The target is a methyltransferase family protein from Actinomycetes.

Target sequence: MKEVDQSRLDAYWSERADAYDSGQRRVQRWDLDREMWTEIWRDVLPSPPAAVLDVGTGTGHVALMLAEAGYRVTGVDSSAGMLDVAARHAGTLATESGRRPHLLLGDAHAPPVAPGSQDAVVCRYLMWTLRDPVTALRAWRGLLRPGGVLALVDSTWFAGGHDESPESFVDTYGPVLSSLPLAEARSIDPTLEAVRAAGFEQVVSRPLHEVLEADRRTGAAPGHRPRLQHLVTARA

Starting minibinder sequence: MSEPFLFMAFFLMPLVRDRVESVEDEEKKEEQREIFKEYDKEFLEMLAEGNDDEDEYPELLSELMRKLKEVENR

Folding the sequences together gives this model.
């Protein structure tokens, strides 16, 4: 099986970053989502103005909300177009500190930040896409100060795997999804195992019932059912 | 509103495009490109409208994959 060309994936989203960002921001829940997610992060991150690295920052949703909350945020993404959108949003961000996320083009497996420079590393909805999650997590651990915090959010997006997909999709993309270590996991446990294997300590998870409840009230994204998400935290 | 949809759609549609761009037969590749563009447009319109019909995205994806496979098999 020929491997997926990551540069084509990055190019696709770079070309369409504006359209996807506009669609996401038109949703009536935008302000509620920011308040809810800010509290989720604040509960587990060190107090602002702690240095936080957001891996897979995309159009900057997490990075921007953390910057608004007073954190010193660096966001990393491999898609230049996604970062352009994030930069435009950061340019209009009004904070009392004047702080904006610092946005860097980079690979999640080797973020371009100094070792030991971060108080926390966060990522949301990224772990399931990683081809070598333990290597990525080891790299992130090295970017954290001793005792620094890892906080990640993910779910069991493809727990049904091949059984829940149309037959033609299964024939075509099943091998790709099955080659992603965490994508078809039936629980968050394989993600916890990867975090432990990378050398993190105090690895725990919390089910995000508040997110599930919000999704059930207003509907999840088109084509997806509300799913329980998990906040995983650990110490370097 | 959960961001999982954007992550999932963000990953699956680019994978479909990557497969189309990997096709060796140039006539089939170009035909598949036109099919992909049509469905990509519909997907983007669905995203922009905030459509919450949970069956519409799987149906669009299944139809796209069926049409791409028909070209592949000729």
């Amino acid at each position: 099986m020929k491997e997926v060309d990551q540069s084509r994936l990055d190019a696709y989203w770079s070309e369409r970053a504006d359209a996807y960002d506009s669609g996401q921001r038109r949703v009536q829940r935008w302000d509620l989502d920011r308040e809810m997610w800010t509290e989720i992060w604040r509960d587990v991150l060190p107090s602002p103005p702690a240095a936080v690295l957001d891996v897979g920052t995309g159009t900057g949703h997490v990075a921007l909300m953390l910057a608004e909350a007073g954190y010193r945020v660096t966001g990393v993404d491999s898609s230049a177009g996604m970062l352009d959108v994030a930069a435009r949003h950061a340019g209009t961000l009004a904070t009392e500190s004047g702080r904006r996320p610092h946005l860097l083009l980079g690979d999640a497996h080797a973020p371009p930040v100094a070792p030991g420079s971060q108080d926390a590393v966060v990522c949301r909805y990224l772990m399931w896409t990683l081809r070598d999650p333990v290597t990525a997590l080891r790299a992130w651990r090295g970017l954290l100060r001793p005792g620094g915090v890892l906080a990640l959010v993910d779910s069991t997006w493809f727990a049904g795997g091949h059984d829940e997909s149309p037959e033609s999709f299964v024939d075509t993309y099943g091998p790709v999804l099955s080659s992603l270590p965490l994508a078809e996991a039936r629980s968050i446990d394989p993600t916890l195992e990867a975090v432990r294997a990378a050398g993190f300590e105090q690895v725990v998870s919390r089910p995000l019932h508040e997110v599930l409840e919000a999704d059930r009230r207003t509907g999840a994204a088109p084509g997806h059912r509300p799913r329980l998400q998990h906040l995983v935290t650990a110490r370097a | 509103m959960s961001e999982p949809f954007l992550f999932m759609a963000f990953f699956l549609m680019p994978l479909v495009r990557d497969r189309v761009e990997s096709v060796e037969d140039e006539e089939k590749k170009e035909e598949q490109r036109e099919i992909f563009k049509e469905y990509d447009k519909e997907f983007l319109e669905m995203l922009a409208e905030g459509n919450d019909d949970e069956d519409e995205y799987p149906e669009l994806l299944s139809e796209l994959m069926r049409k791409l496979k028909e070209v592949e098999n000729r």

All structures and outcomes here come from computation, not from measurement.

What happens when the binder receives F36S and E54R together? The design ranks worse. Phe36, in helix 2, lay against target Tyr12, while Glu54, in helix 3, only grazed target Gly223, His224 and Arg225. The variant cannot be placed reliably, and either substitution could be responsible.

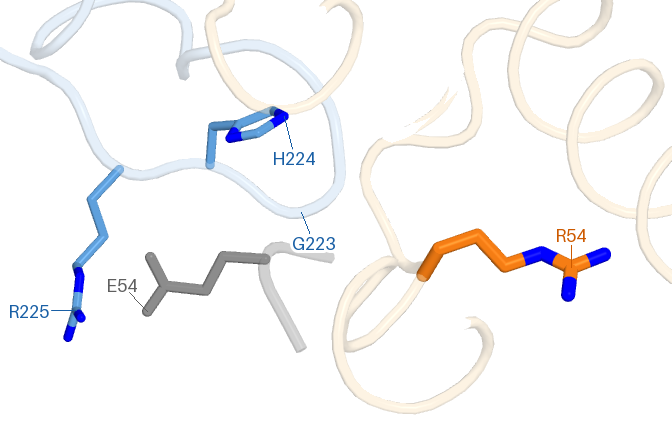
E54R is overlaid on the earlier pose near Gly223, His224 and Arg225, with the old side chain gray, the new one orange and target residues blue. Throughout, dashed lines are the polar contacts of just the one model drawn; the discussion ignores those that don't recur across predictions.

How does L6T, in helix 1, fare? Its rank is about the same. Leu6 only brushed target Tyr20, and threonine meets target Gly223 instead, so there may have been little packing to lose.

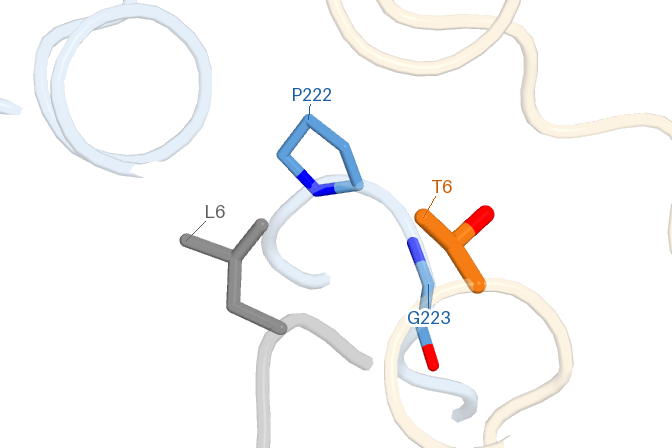
L6T is shown near target Pro222 and Gly223, with the old binder overlaid on the new pose.

What do V16T and P58E do together? They are expected to enhance affinity, and both enter the baseline. In helix 1, Val16 packed against target Tyr173 and made a backbone hydrogen bond to it; the more polar Thr16 also hydrogen-bonds there. In helix 3, Pro58 had no lasting contact, whereas Glu58 forms a salt bridge with target Arg225, as binder Glu54 now does too. Charge pairing plausibly helps, but neither substitution is isolated.

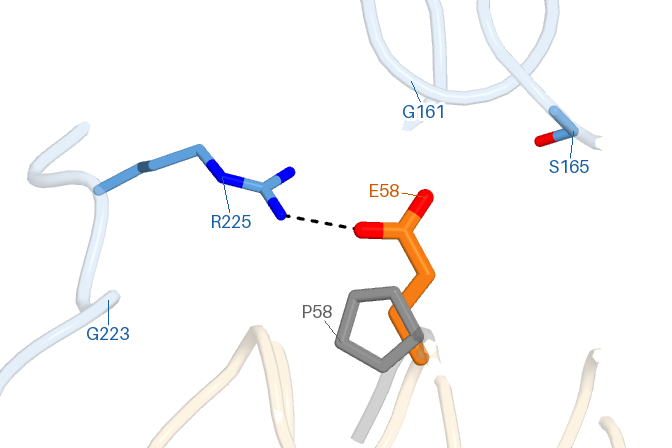
P58E is shown with target Ser165, Gly223 and Arg225.

What is the effect of L61F, in helix 3? It is predicted to destabilize the complex. Leu61 made only glancing contact with target Tyr173, and the variant has no dependable pose from which to read a cause.

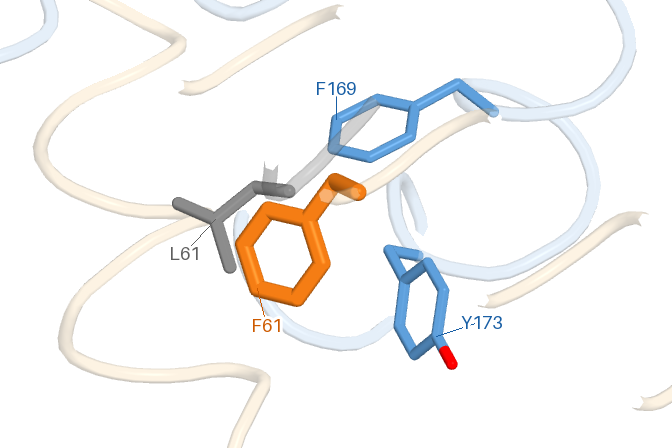
L61F is shown beside target Phe169 and Tyr173.

What does F36K do on its own? Predicted affinity falls sharply. A flexible, charged side chain replaces the ring that lay against target Tyr12, and no reliable pose emerges. Together with the earlier serine design, this suggests that nonpolar bulk matters here, for the contact or for the binder's own fold.

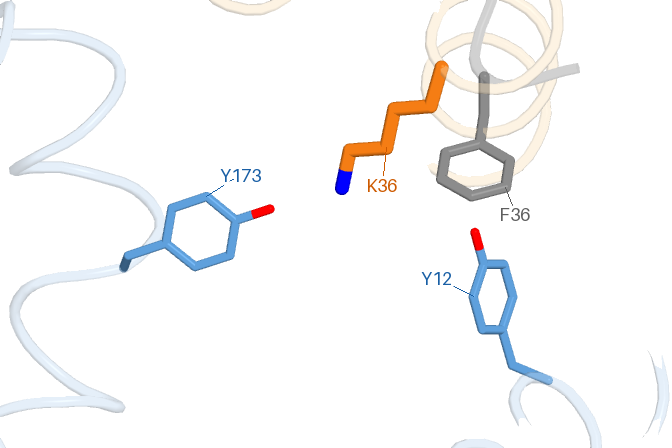
F36K is overlaid on the earlier pose near target Tyr12 and Tyr173.

How does E3D, early in helix 1, compare with the baseline? It ranks about level. Glu3 packed against and hydrogen-bonded to target Gln24. The shorter aspartate does both with target His224, apparently an even trade.

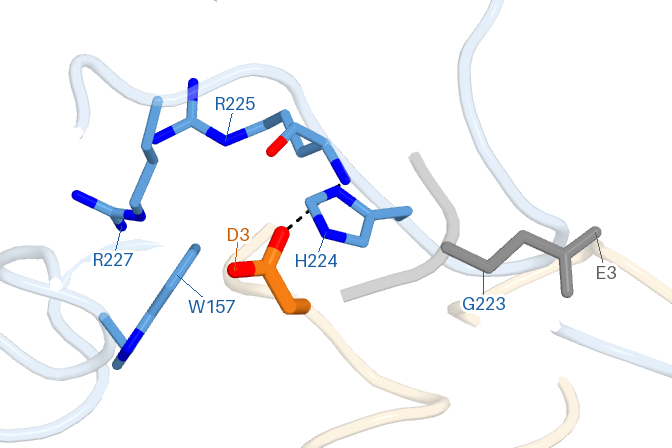
E3D is shown near target Trp157, His224 and Arg227, with the old binder overlaid on the new pose.

What follows from D52L, in a binder loop? Predicted affinity rises sharply, and Leu52 joins the baseline. Asp52 barely reached target Ala221 and His224, and leucine has no persistent contact, so local contacts do not explain the gain. The effect may be indirect: binder Phe7 now packs against target Trp13 and Tyr20, and binder Leu6 against target Gly23, although some other packing is lost.

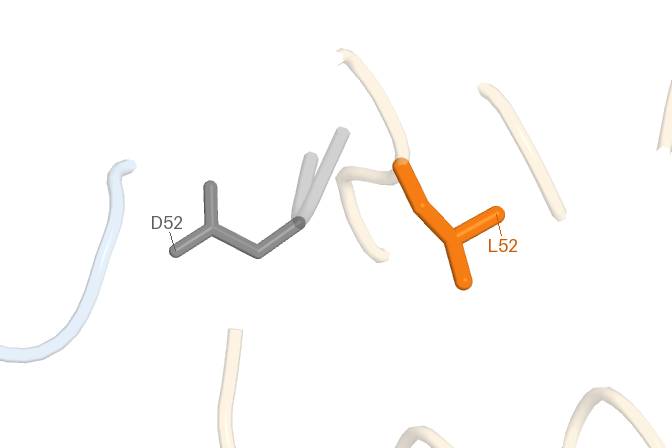
D52L is shown with the old binder overlaid on the new pose and no target residue close enough to draw.

What about E3M with F5S, both in helix 1? The pair is expected to hurt greatly. In this baseline, Glu3 hydrogen-bonds to target Gln24 and His61 and forms a salt bridge with target Arg124; methionine merely rests against His61. Phe5 had no consistent target contact, and serine just grazes target Arg227. The lost polar bonds are one possible cause, but the substitutions cannot be separated.

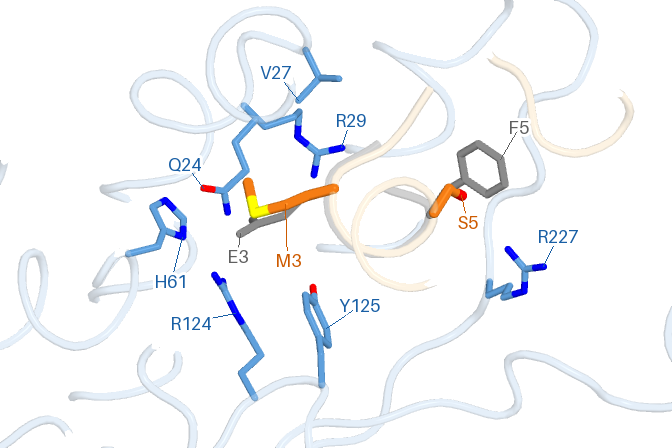
E3M and F5S are shown with target Gln24, His61, Arg124 and Arg227.

How does L61F behave on the current baseline? Predicted affinity hardly changes. Leu61 packed against target Phe169 and Tyr173, while the larger ring meets target Thr172, Tyr173 and Val176. Binder Thr16 loses its hydrogen bond to Tyr173, so gains and losses may cancel. The same substitution ranked worse earlier, which suggests that its cost depends on the rest of the binder.

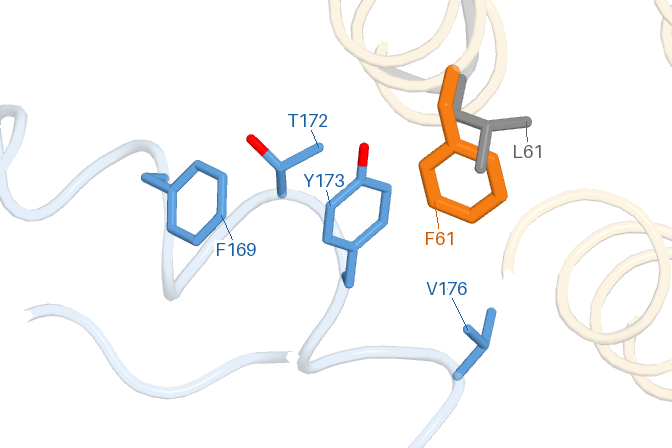
L61F is shown with target Phe169, Thr172, Tyr173 and Val176.

What does S22N change in helix 1? The ranking stays roughly where it was. Both side chains touch target Lys2, and asparagine adds a hydrogen bond to target Arg8. Meanwhile, binder Glu54 loses its bond to the backbone of target Arg225, perhaps offsetting the gain.

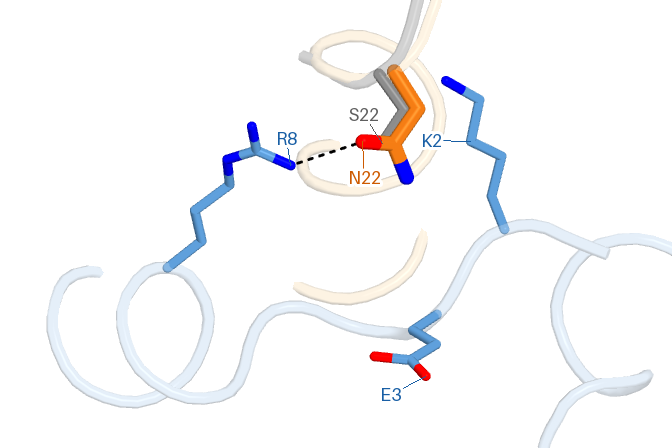
S22N is shown near target Lys2, Glu3 and Arg8.

What happens with L6F and F10Y, both in helix 1? The design ranks far worse. Leu6 packed against target Tyr20, Gly23 and Gln24, but phenylalanine scarcely reaches Tyr20. Phe10 lay among target Tyr12, Trp13, Arg16, Ala19 and Tyr20; tyrosine instead meets target Trp13 and Thr129, with a backbone hydrogen bond to Trp13. The pose shifts and binder Glu3 loses its polar bonds. Extra bulk at either position may disturb a close fit.

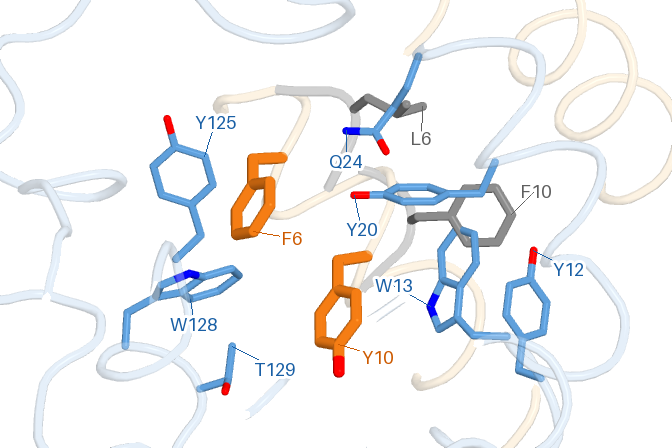
L6F and F10Y are shown with target Tyr12, Trp13, Tyr20 and Thr129.

How does E3D fare on this baseline? It is expected to reduce affinity. Glu3 reached target Gln24, His61 and Arg124. Aspartate, one carbon shorter, makes a backbone hydrogen bond with Gln24 and bonds to target His224, losing the other two partners. Its shorter reach may matter more here than in the earlier design, where glutamate lacked those partners.

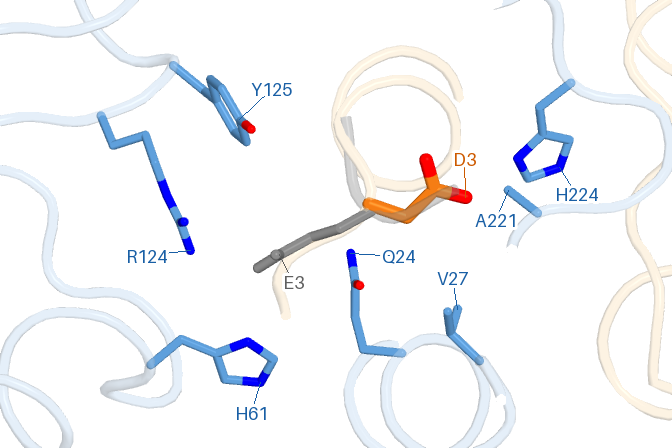
E3D is shown with target Gln24, His61, Arg124 and His224.

What is the result of F11Y, in helix 1? It is predicted to destabilize the complex strongly. Phe11 nestled among target Leu9, Trp13, Trp128 and Thr129, whereas tyrosine touches target Val4 and Leu9 in a shifted pose. The added hydroxyl probably suits this largely nonpolar pocket poorly, since it needs both room and a hydrogen-bonding partner.

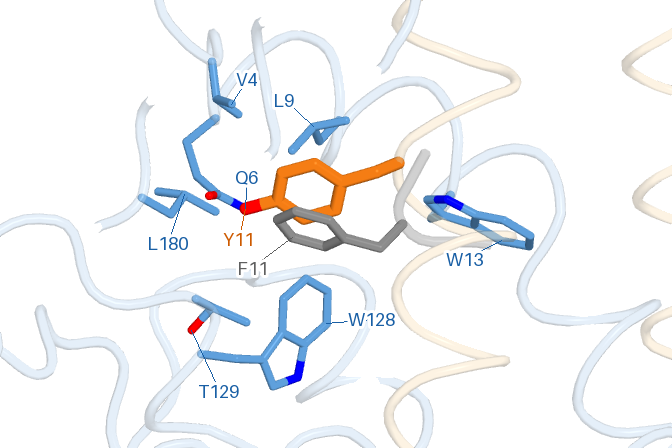
F11Y is shown with target Val4, Leu9, Trp13 and Trp128.

Where does M8F, in helix 1, rank? It comes out about even. Met8 packed against target Trp128 and Phe158; phenylalanine keeps Trp128 and reaches target Trp157, Phe169 and Leu177. This aromatic patch seems to accept either nonpolar side chain, and the broader contact brings no clear predicted gain.

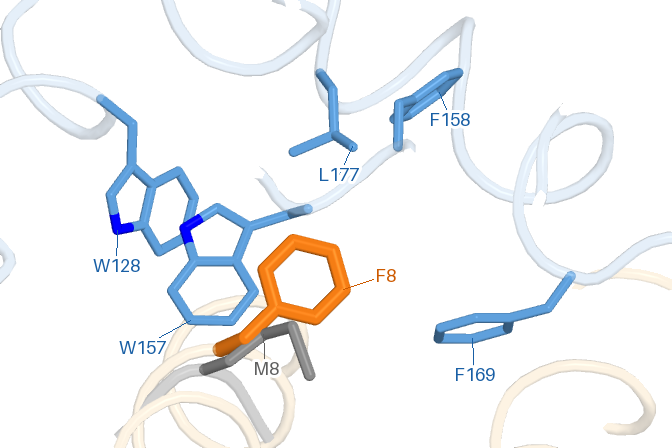
M8F is shown with target Trp128, Trp157, Phe158, Phe169 and Leu177.

What does F11M do? Expected affinity is essentially unchanged. Methionine gives up phenylalanine's contact with target Leu9 but keeps target Trp13, Trp128 and Thr129. Compared with the tyrosine result, this suggests that the pocket needs a well-fitting nonpolar group, with or without a ring.

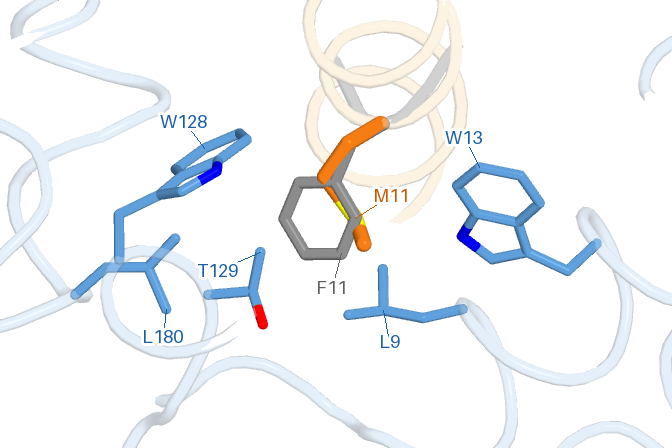
F11M is shown with target Leu9, Trp13, Trp128 and Thr129.

What comes of P14A, within helix 1? It is expected to help, and it enters the baseline. Pro14 touched target Leu9 and Tyr12, and alanine keeps only Tyr12. However, binder Leu15 now packs against Leu9, and binder Phe11 gains target Leu180. Alanine restores the backbone NH that proline lacks, so a more regular helix may seat these neighbors better.

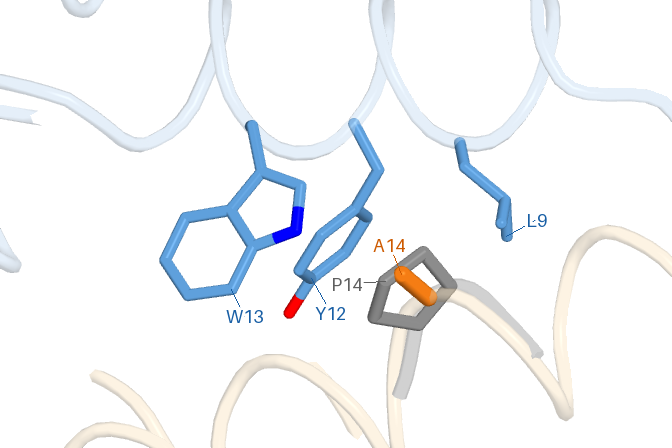
P14A is shown with target Leu9, Tyr12 and Trp13.

What is the effect of E3L? The design ranks about the same, so Glu3 stays. Leucine simply packs against target Gln24, giving up glutamate's bonds to target Gln24, His61 and Arg124 and its contact with target Tyr125. Those bonds therefore seem dispensable here, and their loss alone may not explain the earlier aspartate and methionine designs.

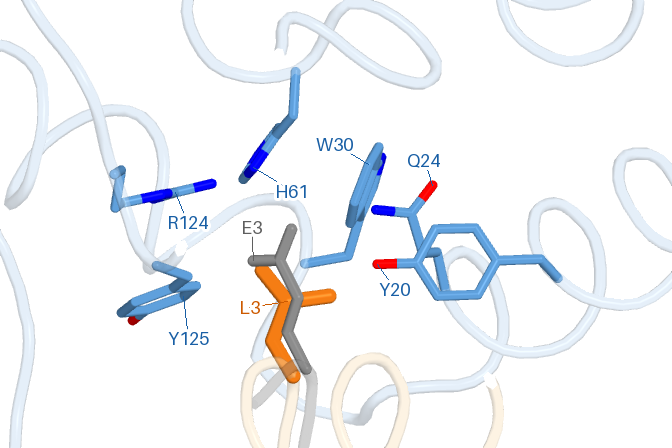
E3L is shown with target Gln24, His61, Arg124 and Tyr125.

The best design combines P14A, V16T, D52L and P58E. It ranks far better than the start, and its interface is predicted with confidence.

Best sequence: MSEPFLFMAFFLMALTRDRVESVEDEEKKEEQREIFKEYDKEFLEMLAEGNLDEDEYEELLSELMRKLKEVENR

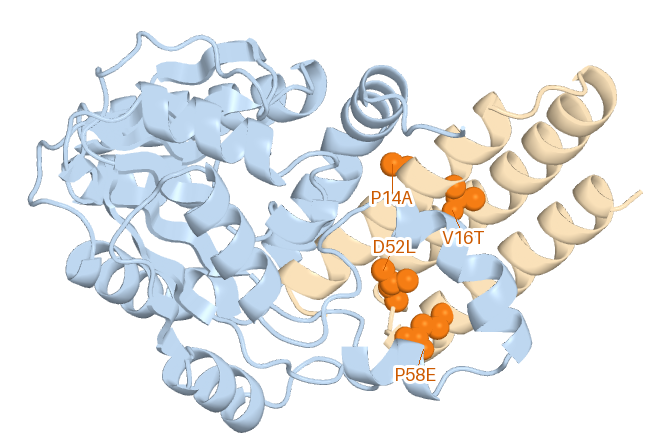
The whole final complex is shown with the target pale blue, the binder pale orange and side chains that differ from the start as orange spheres.

For this target, the predictions favor a nonpolar face on binder helix 1. Leu6, Phe7, Met8, Phe10 and Phe11 cover an aromatic surface that includes target Trp13, Tyr20, Trp128, Trp157 and Phe158. Binder position 8 accepts methionine or phenylalanine, as does position 11, and position 14 does better with alanine than proline. In helix 2, Phe36 is worth keeping against target Tyr12, while in helix 3, Leu61 meets target Tyr173.

Around this core, binder Arg17, Asp18, Asp40 and Glu54 pair with target Glu15, Arg8, Arg16 and Arg227, respectively, though their individual worth is untested. Binder position 3 takes glutamate or leucine. Leu52 is favored without steady target contact, and Thr16 and Glu58 are supported only as a pair.

The predictions argue against tyrosine at binder position 11, lysine at 36, aspartate at 3 once Leu52 is present, and the pairs L6F with F10Y, E3M with F5S, and F36S with E54R.